# One Interface, Residue by Residue: Maturing a Minibinder in the Computer

The target is an OmpR/PhoB-type domain-containing protein from Massilia.

Target sequence: MDAGAPVPYSISFLDYELLPGQRRLLRAGRELAIGTRAFDLLTMLAARPGEVLSNRVLMQGVWPHSVVVETNLRVQVAGLRKLLGAGARGAASPIVNVAGRGYCFTADTVLTPGAGWGRAGWPARRAA

Starting binder, a 64-residue minibinder: MTEEEYKLLEKNPALMAIILIEESIEILEEVIRRGGATEDQIEDLRLIGKDIISLLKEIRKALQ

Structure prediction before any mutation:
């Protein structure tokens, strides 16, 4: 997550709750272990549901101070799919590769604004 | 995975390769179930395969 951008208080999807400001991921109220890079990746994708985020955008957001290669992104995506798929009851992963374009978060989400967010640019998930 | 294991995903080529191999197997199982691969799946498998080879070369180099 870009350190200069405002973050929502929570992003809810499936039975998960992502708390970007607290850097916590909960499933059914229980905190899950998640790595720093996987957390940032999930936060970027889940904050912009339905948008295809390019590999470049994702890599710059997750590794803002390092030069990495696309292998690093694919490893984190695979790990994240495994984390989210481990809670699966046969459900498809909410992280979809769009060949030649990037990745898209396909789960329905609810974003809850944090303190200090302006309402003018903050929909309560209107794309539905 | 534990938090320590997540940190290894950034640095340990063997763990990185294992996760990508597991991902490729999941994709192939879906291809078999569907009776064919999508363009997205073919591109995924191609790139993951290149990643795995590159990681295996890193492991071989580290053993020398």
């Amino acid at each position: 997550m870009d350190a200069g951008a405002p973050v929502p208080y929570s992003i809810s999807f499936l039975d998960y709750e992502l708390l970007p400001g607290q850097r916590r991921l909960l499933r059914a109220g229980r905190e899950l272990a998640i790595g720093t890079r996987a957390f940032d990746l999930l936060t970027m994708l889940a904050a912009r549901p339905g948008e295809v985020l390019s590999n470049r955008v994702l890599m710059q957001g997750v590794w803002p101070h390092s030069v990495v290669v696309e292998t690093n992104l694919r490893v984190q995506v695979a790990g994240l799919r495994k984390l989210l798929g481990a809670g699966a009851r046969g459900a498809a992963s909410p992280i979809v590769n769009v060949a030649g374009r990037g990745y898209c978060f396909t789960a329905d989400t609810v974003l809850t604004p944090g303190a200090g967010w302006g309402r003018a640019g903050w929909p309560a998930r209107r794309a539905a | 995975m534990t938090e320590e294991e997540y940190k290894l995903l950034e640095k340990n080529p063997a763990l990185m390769a294992i996760i990508l191999i597991e991902e490729s197997i999941e994709i192939l199982e879906e291809v078999i179930r569907r009776g064919g691969a999508t363009e997205d799946q073919i591109e995924d498998l191609r790139l993951i395969g290149k990643d795995i080879i590159s990681l295996l070369k890193e492991i071989r180099k580290a053993l020398q």

Every structure and every verdict on binding below was computed; none was measured in an experiment.

## 1. Leu47 to Asp

Leu47 sat on the binder's third helix, where it packed against the target's Arg74. The change put an acid in its place. Our model suggests that Leu47 to Asp hinders recognition of the target, so Leu47 stayed. The new Asp47 still packed on Arg74 and even gained a salt bridge with it, while the binder's Asp40 lost its packing on the target's Val98. The contacts do not readily explain the result: an added salt bridge did not bring a better prediction.

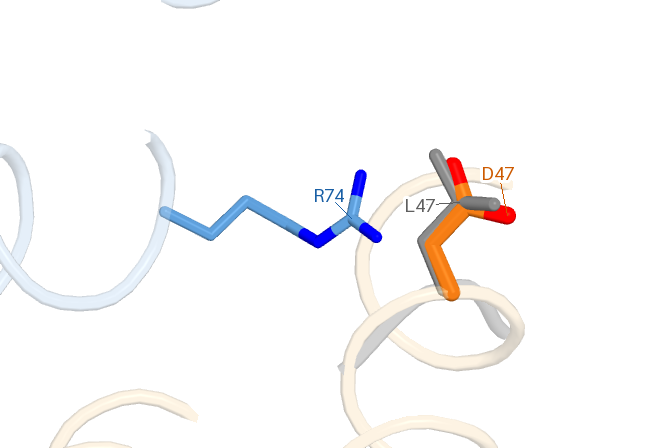
Leu47 to Asp beside the target's Arg74, with the old side chain gray, the new one orange and the target's residues blue. Here and below, any dashes link polar atoms that lie close in one sampled model; a bond that most other predictions lack is treated as absent in the text.

## 2. Asp51 to Glu

Asp51, near the end of the third helix, hydrogen-bonded to the target's Thr71, packed on it, and formed a salt bridge with Arg74. The change kept the charge but lengthened the side chain. By the model's reckoning, the Asp51 to Glu mutant is a weaker binder than the best design so far, which therefore remained the starting design. Glu51 kept the salt bridge but lost Thr71 and came close to the target's Glu70. Repulsion between these two acids may have contributed.

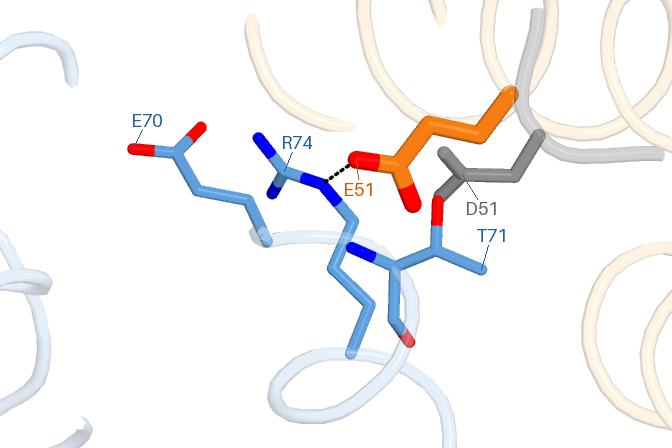
Asp51 to Glu near the target's Glu70, Thr71 and Arg74.

## 3. Glu10 to Asn, Asp40 to Asn, Glu43 to Asn

Three acids became neutral amides together. On helix 1, Glu10 packed on the target's Arg37 and formed a salt bridge with it. On helix 3, Asp40 packed on Val98 and hydrogen-bonded to the backbone of Ala99, while Glu43 packed on Ala99. The triple mutant was scored against the best design so far, and its predicted binding was judged worse; none of the changes was kept. Asn40 hydrogen-bonded to the backbone of both Asn97 and Ala99, and Asn43 still packed on Ala99. Asn10, however, lost Arg37, and with it a charge pairing, which may be where the harm lay, though the trial cannot separate the three.

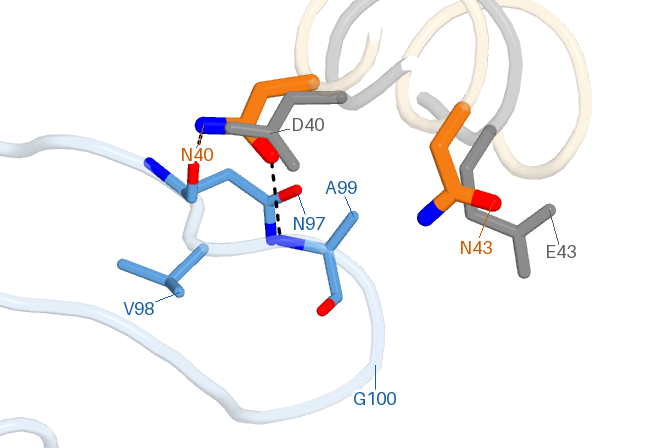
Asp40 to Asn and Glu43 to Asn near the target's Asn97, Val98, Ala99 and Gly100.

## 4. Glu22 to Lys

Glu22, on the second helix, formed a salt bridge with the target's Lys82. The change reversed its charge. Glu22 to Lys on the target: probable impairment, and a large one, so Glu22 was retained. Lys22 made no lasting contact, the whole binder shifted, and packing by the binder's Ile19 on Ala78 and Asp40 on Val98 disappeared. Two positive charges facing each other would be expected to repel.

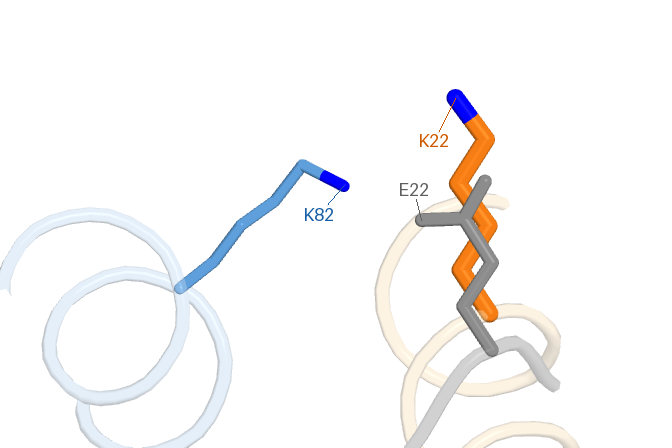
Glu22 to Lys beside the target's Lys82.

## 5. Glu10 to Trp, Leu20 to Asn, Asp51 to Gln

This mutant replaced Glu10, with its salt bridge to the target's Arg37; Leu20 on helix 2, which packed on Arg74 and Val75; and Asp51, which held Thr71 and Arg74. The sequence containing all three was predicted to bind the target far more loosely, and the best design so far stood. The model could not place it reliably, so there are no new contacts to read. Losing two acids beside arginines and a greasy side chain at once may have been too much, but no single change can be blamed.

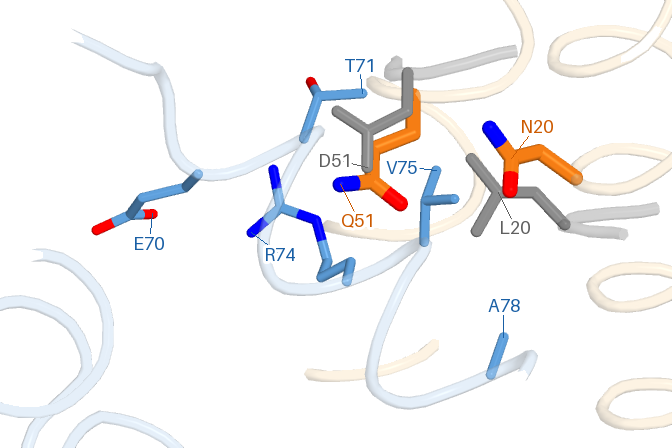
Asp51 to Gln and Leu20 to Asn, laid onto the earlier design's pose, near the target's Thr71, Arg74 and Val75.

## 6. Leu20 to Phe, Asp40 to Glu, Glu43 to Trp

Here Leu20, packed on the target's Arg74 and Val75, became a larger aromatic. Asp40, which held the backbone of Ala99, became a longer acid, and Glu43, packed on Ala99, became a bulky Trp. Our model suggests that this combination severely hinders recognition of the target; all three changes were dropped. The predicted pose was too uncertain to interpret. Added bulk at three contact points may have been hard to fit, but the trial does not show which change mattered.

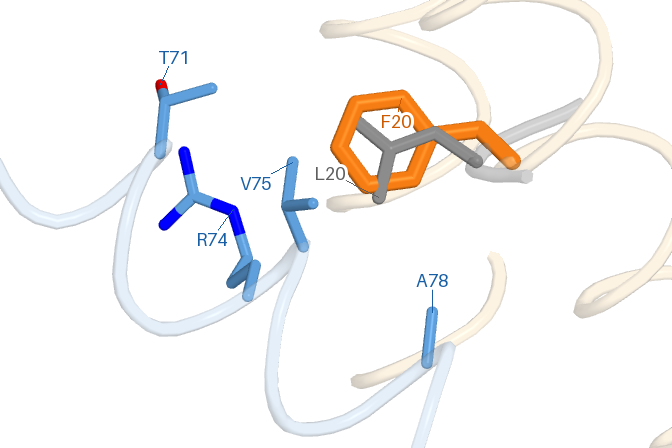
Leu20 to Phe near the target's Thr71, Arg74, Val75 and Ala78.

## 7. Ile19 to Gln, Leu20 to Asp, Asp51 to Leu

Ile19, on helix 2, packed on the target's Ala78 and Gly79, next to Leu20 on Arg74 and Val75. Both became polar, while Asp51, the partner of Thr71 and Arg74, became greasy. By the model's reckoning, this mutant is a much weaker binder than the best design so far, which was left unchanged. No dependable placement emerged. The swap probably removed greasy contact where it was useful and charge where Arg74 needed it, though the shares of blame are unknown.

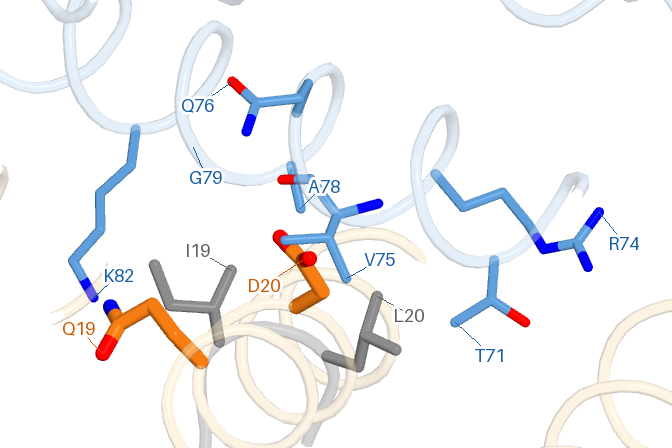
Leu20 to Asp and Ile19 to Gln, laid onto the earlier design's pose, near the target's Arg74, Val75, Ala78 and Gly79.

## 8. Glu22 to Ser

Glu22, the salt-bridge partner of the target's Lys82, was changed again, this time to a small neutral residue. The Glu22 to Ser mutant was scored against the best design so far, and its predicted binding was judged worse, so Glu22 remained. Ser22 hydrogen-bonded to Lys82, and the binder's Glu26 picked up a salt bridge with the same lysine, but Asp40 lost its packing on Val98. A neutral hydrogen bond was probably a poor substitute for a direct charge pair.

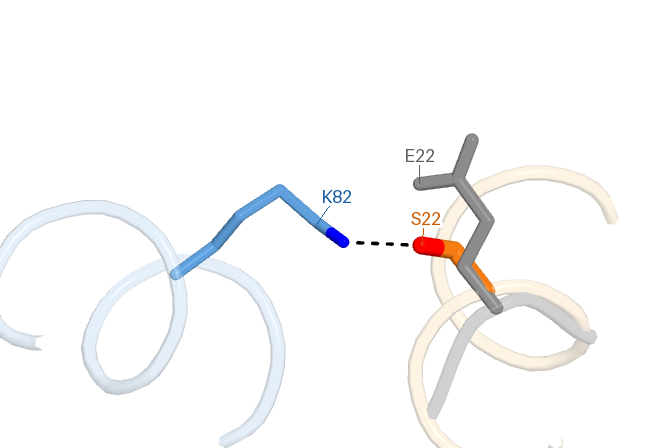
Glu22 to Ser beside the target's Lys82.

## 9. Asp44 to Glu

Asp44, on helix 3, hydrogen-bonded to the target's Asn97 and packed on it. The change lengthened the acid. Asp44 to Glu on the target: probable improvement. The mutant became the best design so far, and Glu44 was carried forward. It still packed on Asn97, but exchanged the hydrogen bond for a salt bridge with Arg81. The longer side chain likely allowed the acid to pair with that positive charge.

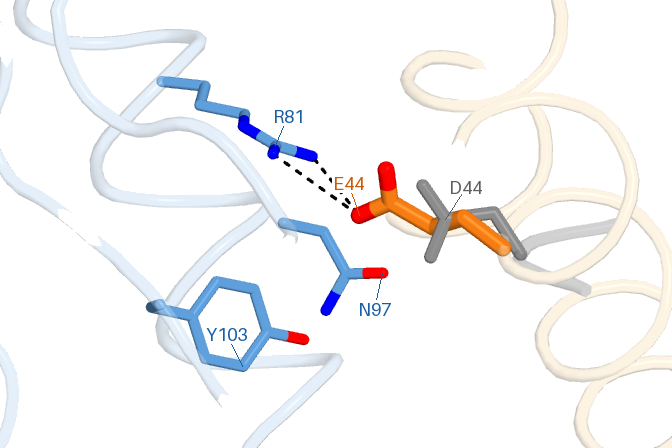
Asp44 to Glu near the target's Arg81, Asn97 and Tyr103.

## 10. Tyr6 to Trp, Asp40 to Asn, Leu47 to Asn

Tyr6, on helix 1, packed on the target's Ile34 and Gly35. Asp40 packed on Val98 and Ala99 and hydrogen-bonded to Ala99's backbone, and Leu47 packed on Arg74. The sequence containing all three changes was predicted to bind the target more tightly, and all three were carried forward. Trp6 kept its old contacts, added packing on Ala38, Gly79 and Leu83, and hydrogen-bonded to the backbone of Ala33. Asn40 hydrogen-bonded to the backbone of Asn97 and Ala99, and Asn47 still packed on Arg74. The larger aromatic surface of Trp6 is a plausible main contributor, but the three were never tested apart.

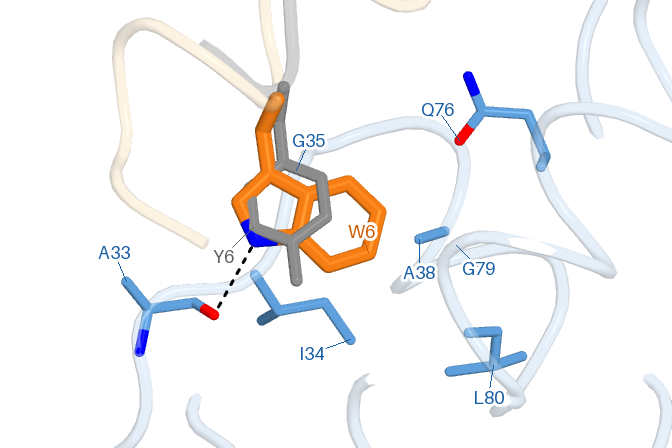
Tyr6 to Trp near the target's Ala33, Ile34, Gly35, Ala38 and Gly79.

## 11. Glu22 to Gln, Glu44 to Ser, Asp51 to Gly

All three replaced residues were acids in salt bridges: Glu22 with the target's Lys82, Glu44 with Arg81, and Asp51 with Arg74. Our model suggests that removing them together strongly hinders recognition of the target, so the acids stayed. The model found no trustworthy pose. Three lost charge pairs on a basic surface offer a likely reason, though not a ranking among them.

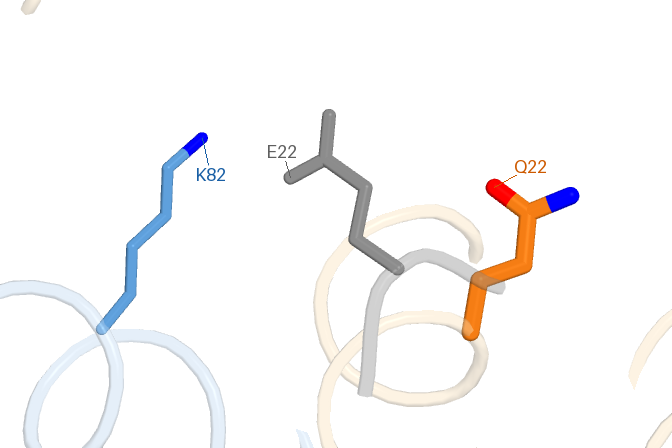
Glu22 to Gln, laid onto the earlier design's pose, beside the target's Lys82.

## 12. Glu43 to Lys

Glu43, on helix 3, packed on the target's Ala99 without any charged partner. The change reversed its charge. By the model's reckoning, the Glu43 to Lys mutant is about as good a binder as the best design so far; it was not carried forward. Lys43 also packed on Ala99, while Asn47 lost its packing on Arg74. With no salt bridge to lose, the charge here probably matters little.

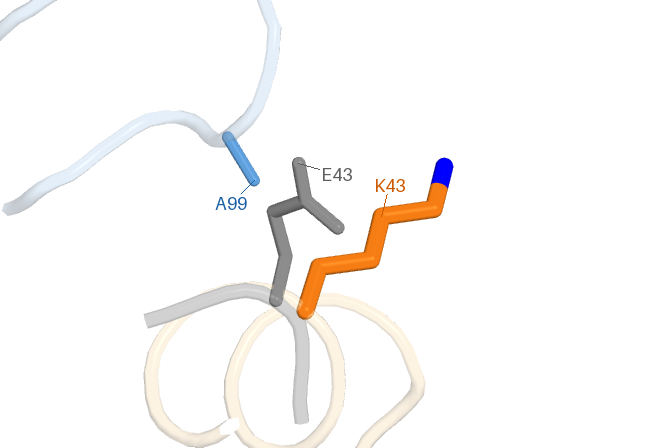
Glu43 to Lys beside the target's Ala99.

## 13. Leu9 to Val, Leu20 to Met, Glu44 to Asp

Leu9, on helix 1, packed on the target's Val75; Leu20 packed on Arg74 and Val75; Glu44 packed on Asn97 and bridged to Arg81. The triple mutant was scored against the best design so far, and its predicted binding was judged worse, so all three residues were restored. Met20 and Asp44 kept their predecessors' contacts, but the smaller Val9 had only a faint hold on Val75. Trp6 also lost Ile34 and the backbone of Ala33. The weakened greasy contacts may explain the drop, without isolating a culprit.

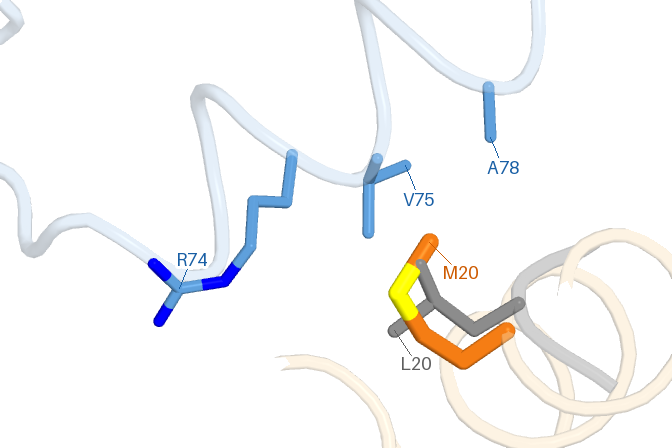
Leu20 to Met near the target's Arg74, Val75 and Ala78.

## 14. Glu3 to Ala, Leu20 to Val, Asp51 to Glu

Glu3, on helix 1, made only slight contact with the target's Ala33. Leu20 packed on Arg74 and Val75, and Asp51 held Thr71 and Arg74. Glu3 to Ala, Leu20 to Val and Asp51 to Glu on the target: probable impairment, and a large one; none was kept. Ala3 touched nothing steadily, Val20 lost Val75, and Glu51 again came near the target's Glu70. Ile19 also lost its packing on Ala78, Gly79 and Lys82. Shrinking Leu20 may have loosened this greasy patch, but the changes came as a set.

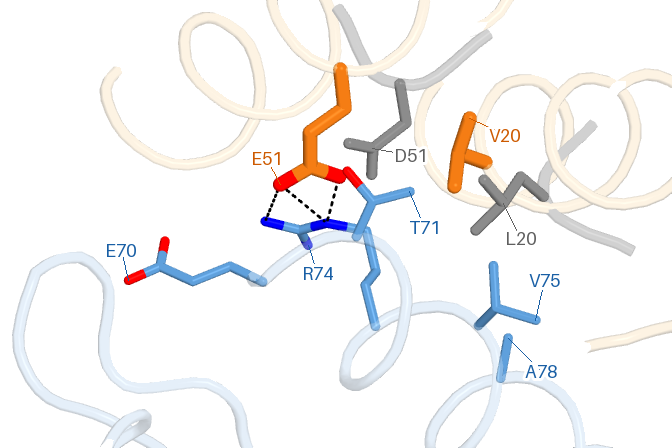
Asp51 to Glu and Leu20 to Val near the target's Glu70, Thr71, Arg74 and Val75.

## 15. Glu23 to Arg

Glu23, on helix 2, packed on the target's Ala78 and formed a salt bridge with Arg81. The change reversed its charge. The sequence containing Glu23 to Arg was predicted to bind the target far more loosely, so Glu23 stayed. The model gave no reliable pose. An arginine facing Arg81 would likely repel it.

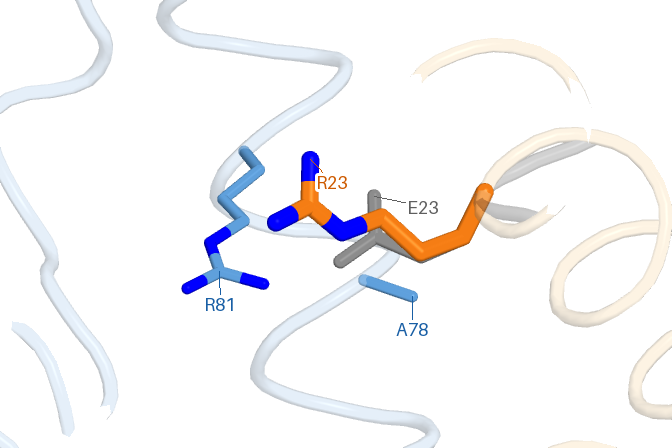
Glu23 to Arg, laid onto the earlier design's pose, near the target's Ala78 and Arg81.

## 16. Glu3 to Ala, Leu9 to Ile, Asp51 to Gln

Glu3 lay lightly against the target's Ala33, Leu9 packed on Val75, and Asp51 held Thr71 and Arg74. Our model suggests that this combination greatly hinders recognition of the target, and it was set aside. Ile9 met Val75 only weakly. Gln51 packed on Thr71 and Arg74 and hydrogen-bonded to Arg74, but the salt bridge was gone. Losing that charge pair is a likely factor, not a proven one.

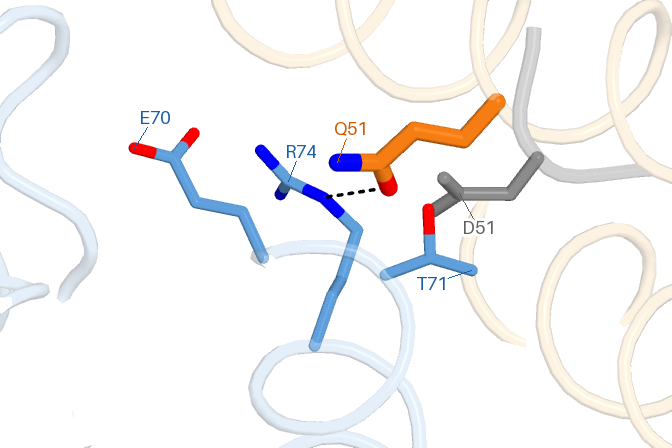
Asp51 to Gln near the target's Glu70, Thr71 and Arg74.

## 17. Asp51 to Lys

Asp51, still bound to the target's Thr71 and Arg74, was changed alone to a positive residue. By the model's reckoning, the Asp51 to Lys mutant is a far weaker binder than the best design so far, which kept its Asp51. No firm pose was predicted. Lysine would be expected to repel Arg74 where aspartate attracted it.

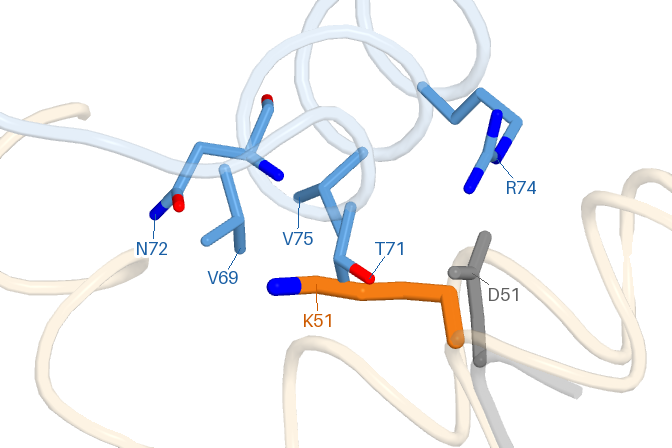
Asp51 to Lys, laid onto the earlier design's pose, near the target's Thr71, Asn72 and Arg74.

## 18. Asp51 to Glu

The change from the second trial returned, now beside Trp6, Asn40, Glu44 and Asn47. Asp51 again held the target's Thr71 and Arg74. The Asp51 to Glu mutant was scored against the best design so far, and its predicted binding was judged about equivalent; Asp51 was kept. This time Glu51 packed on both Thr71 and Arg74 and kept the salt bridge, losing only the hydrogen bond to Thr71. Preserving the negative charge probably explains why so little changed.

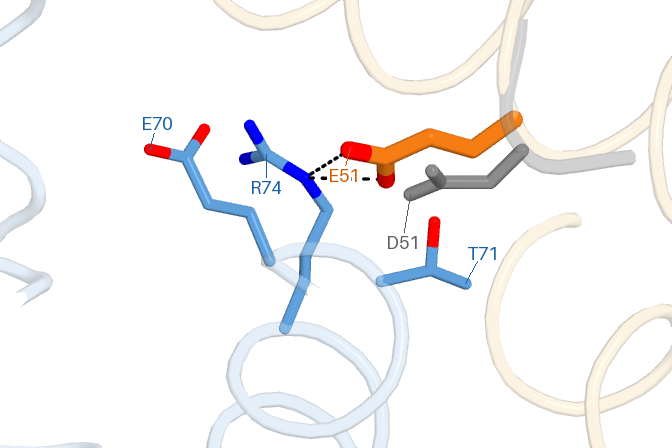
Asp51 to Glu near the target's Glu70, Thr71 and Arg74, in the later design.

## 19. Glu23 to Asp

Glu23, packed on the target's Ala78 and bridged to Arg81, was changed to the shorter acid. Glu23 to Asp on the target: probable improvement, and Asp23 was carried forward. It kept both contacts. Elsewhere, Asn40 gained packing on Val98 but lost its hydrogen bond to the backbone of Asn97. These contacts do not clearly account for the gain.

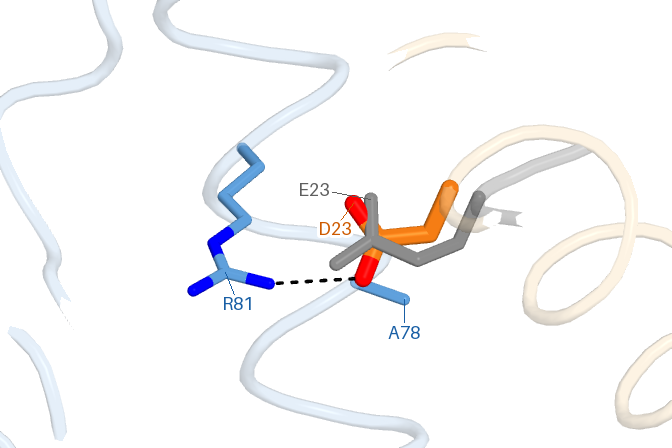
Glu23 to Asp near the target's Ala78 and Arg81.

## The final design

The last mutant was the best overall, with a predicted binding far better than the starting design's. It carries Tyr6 to Trp, Glu23 to Asp, Asp40 to Asn, Asp44 to Glu and Leu47 to Asn.

Final binder: MTEEEWKLLEKNPALMAIILIEDSIEILEEVIRRGGATENQIEELRNIGKDIISLLKEIRKALQ

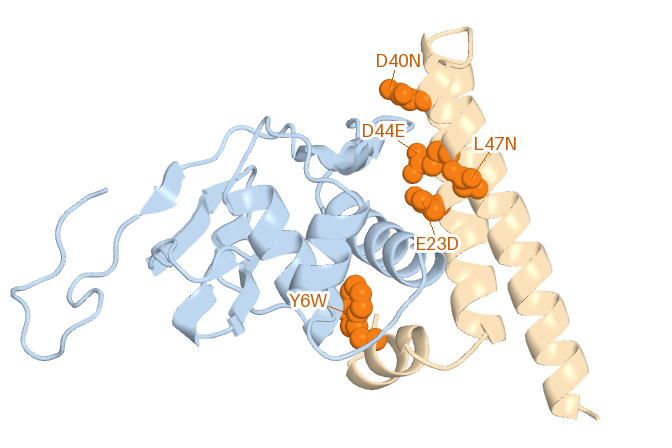
The whole final complex, with the target pale blue, the binder pale orange and the side chains that differ from the start shown as orange spheres.

## What this target wants from a binder

The predictions favor acids facing the target's row of basic residues: Glu10 for Arg37, Glu22 for Lys82, Asp23 and Glu44 for Arg81, and Asp51 for Arg74. The evidence is firmest at 22, 23 and 51, where single charge reversals were predicted to do great harm. Length matters too, but differently by site: the longer acid was favored at 44, the shorter at 23, and at 51 glutamate ranged from worse to about equal.

Between these charges, the predictions favor greasy side chains: Leu9, Ile19 and Leu20 against Val75, Ala78 and Gly79. Every replacement there lost, though always in company. A broad aromatic at position 6 looks promising over Ile34, Gly35 and Gly79, as does Asn40 at the backbone of Ala99, but both gains came in one shared trial. Position 43 seems tolerant of either charge. At position 47, Asp was unfavorable alone, whereas Asn belonged to a successful set.

Above all, the predictions advise against placing positive charge opposite Arg74, Arg81 or Lys82, and against giving up several acids at once.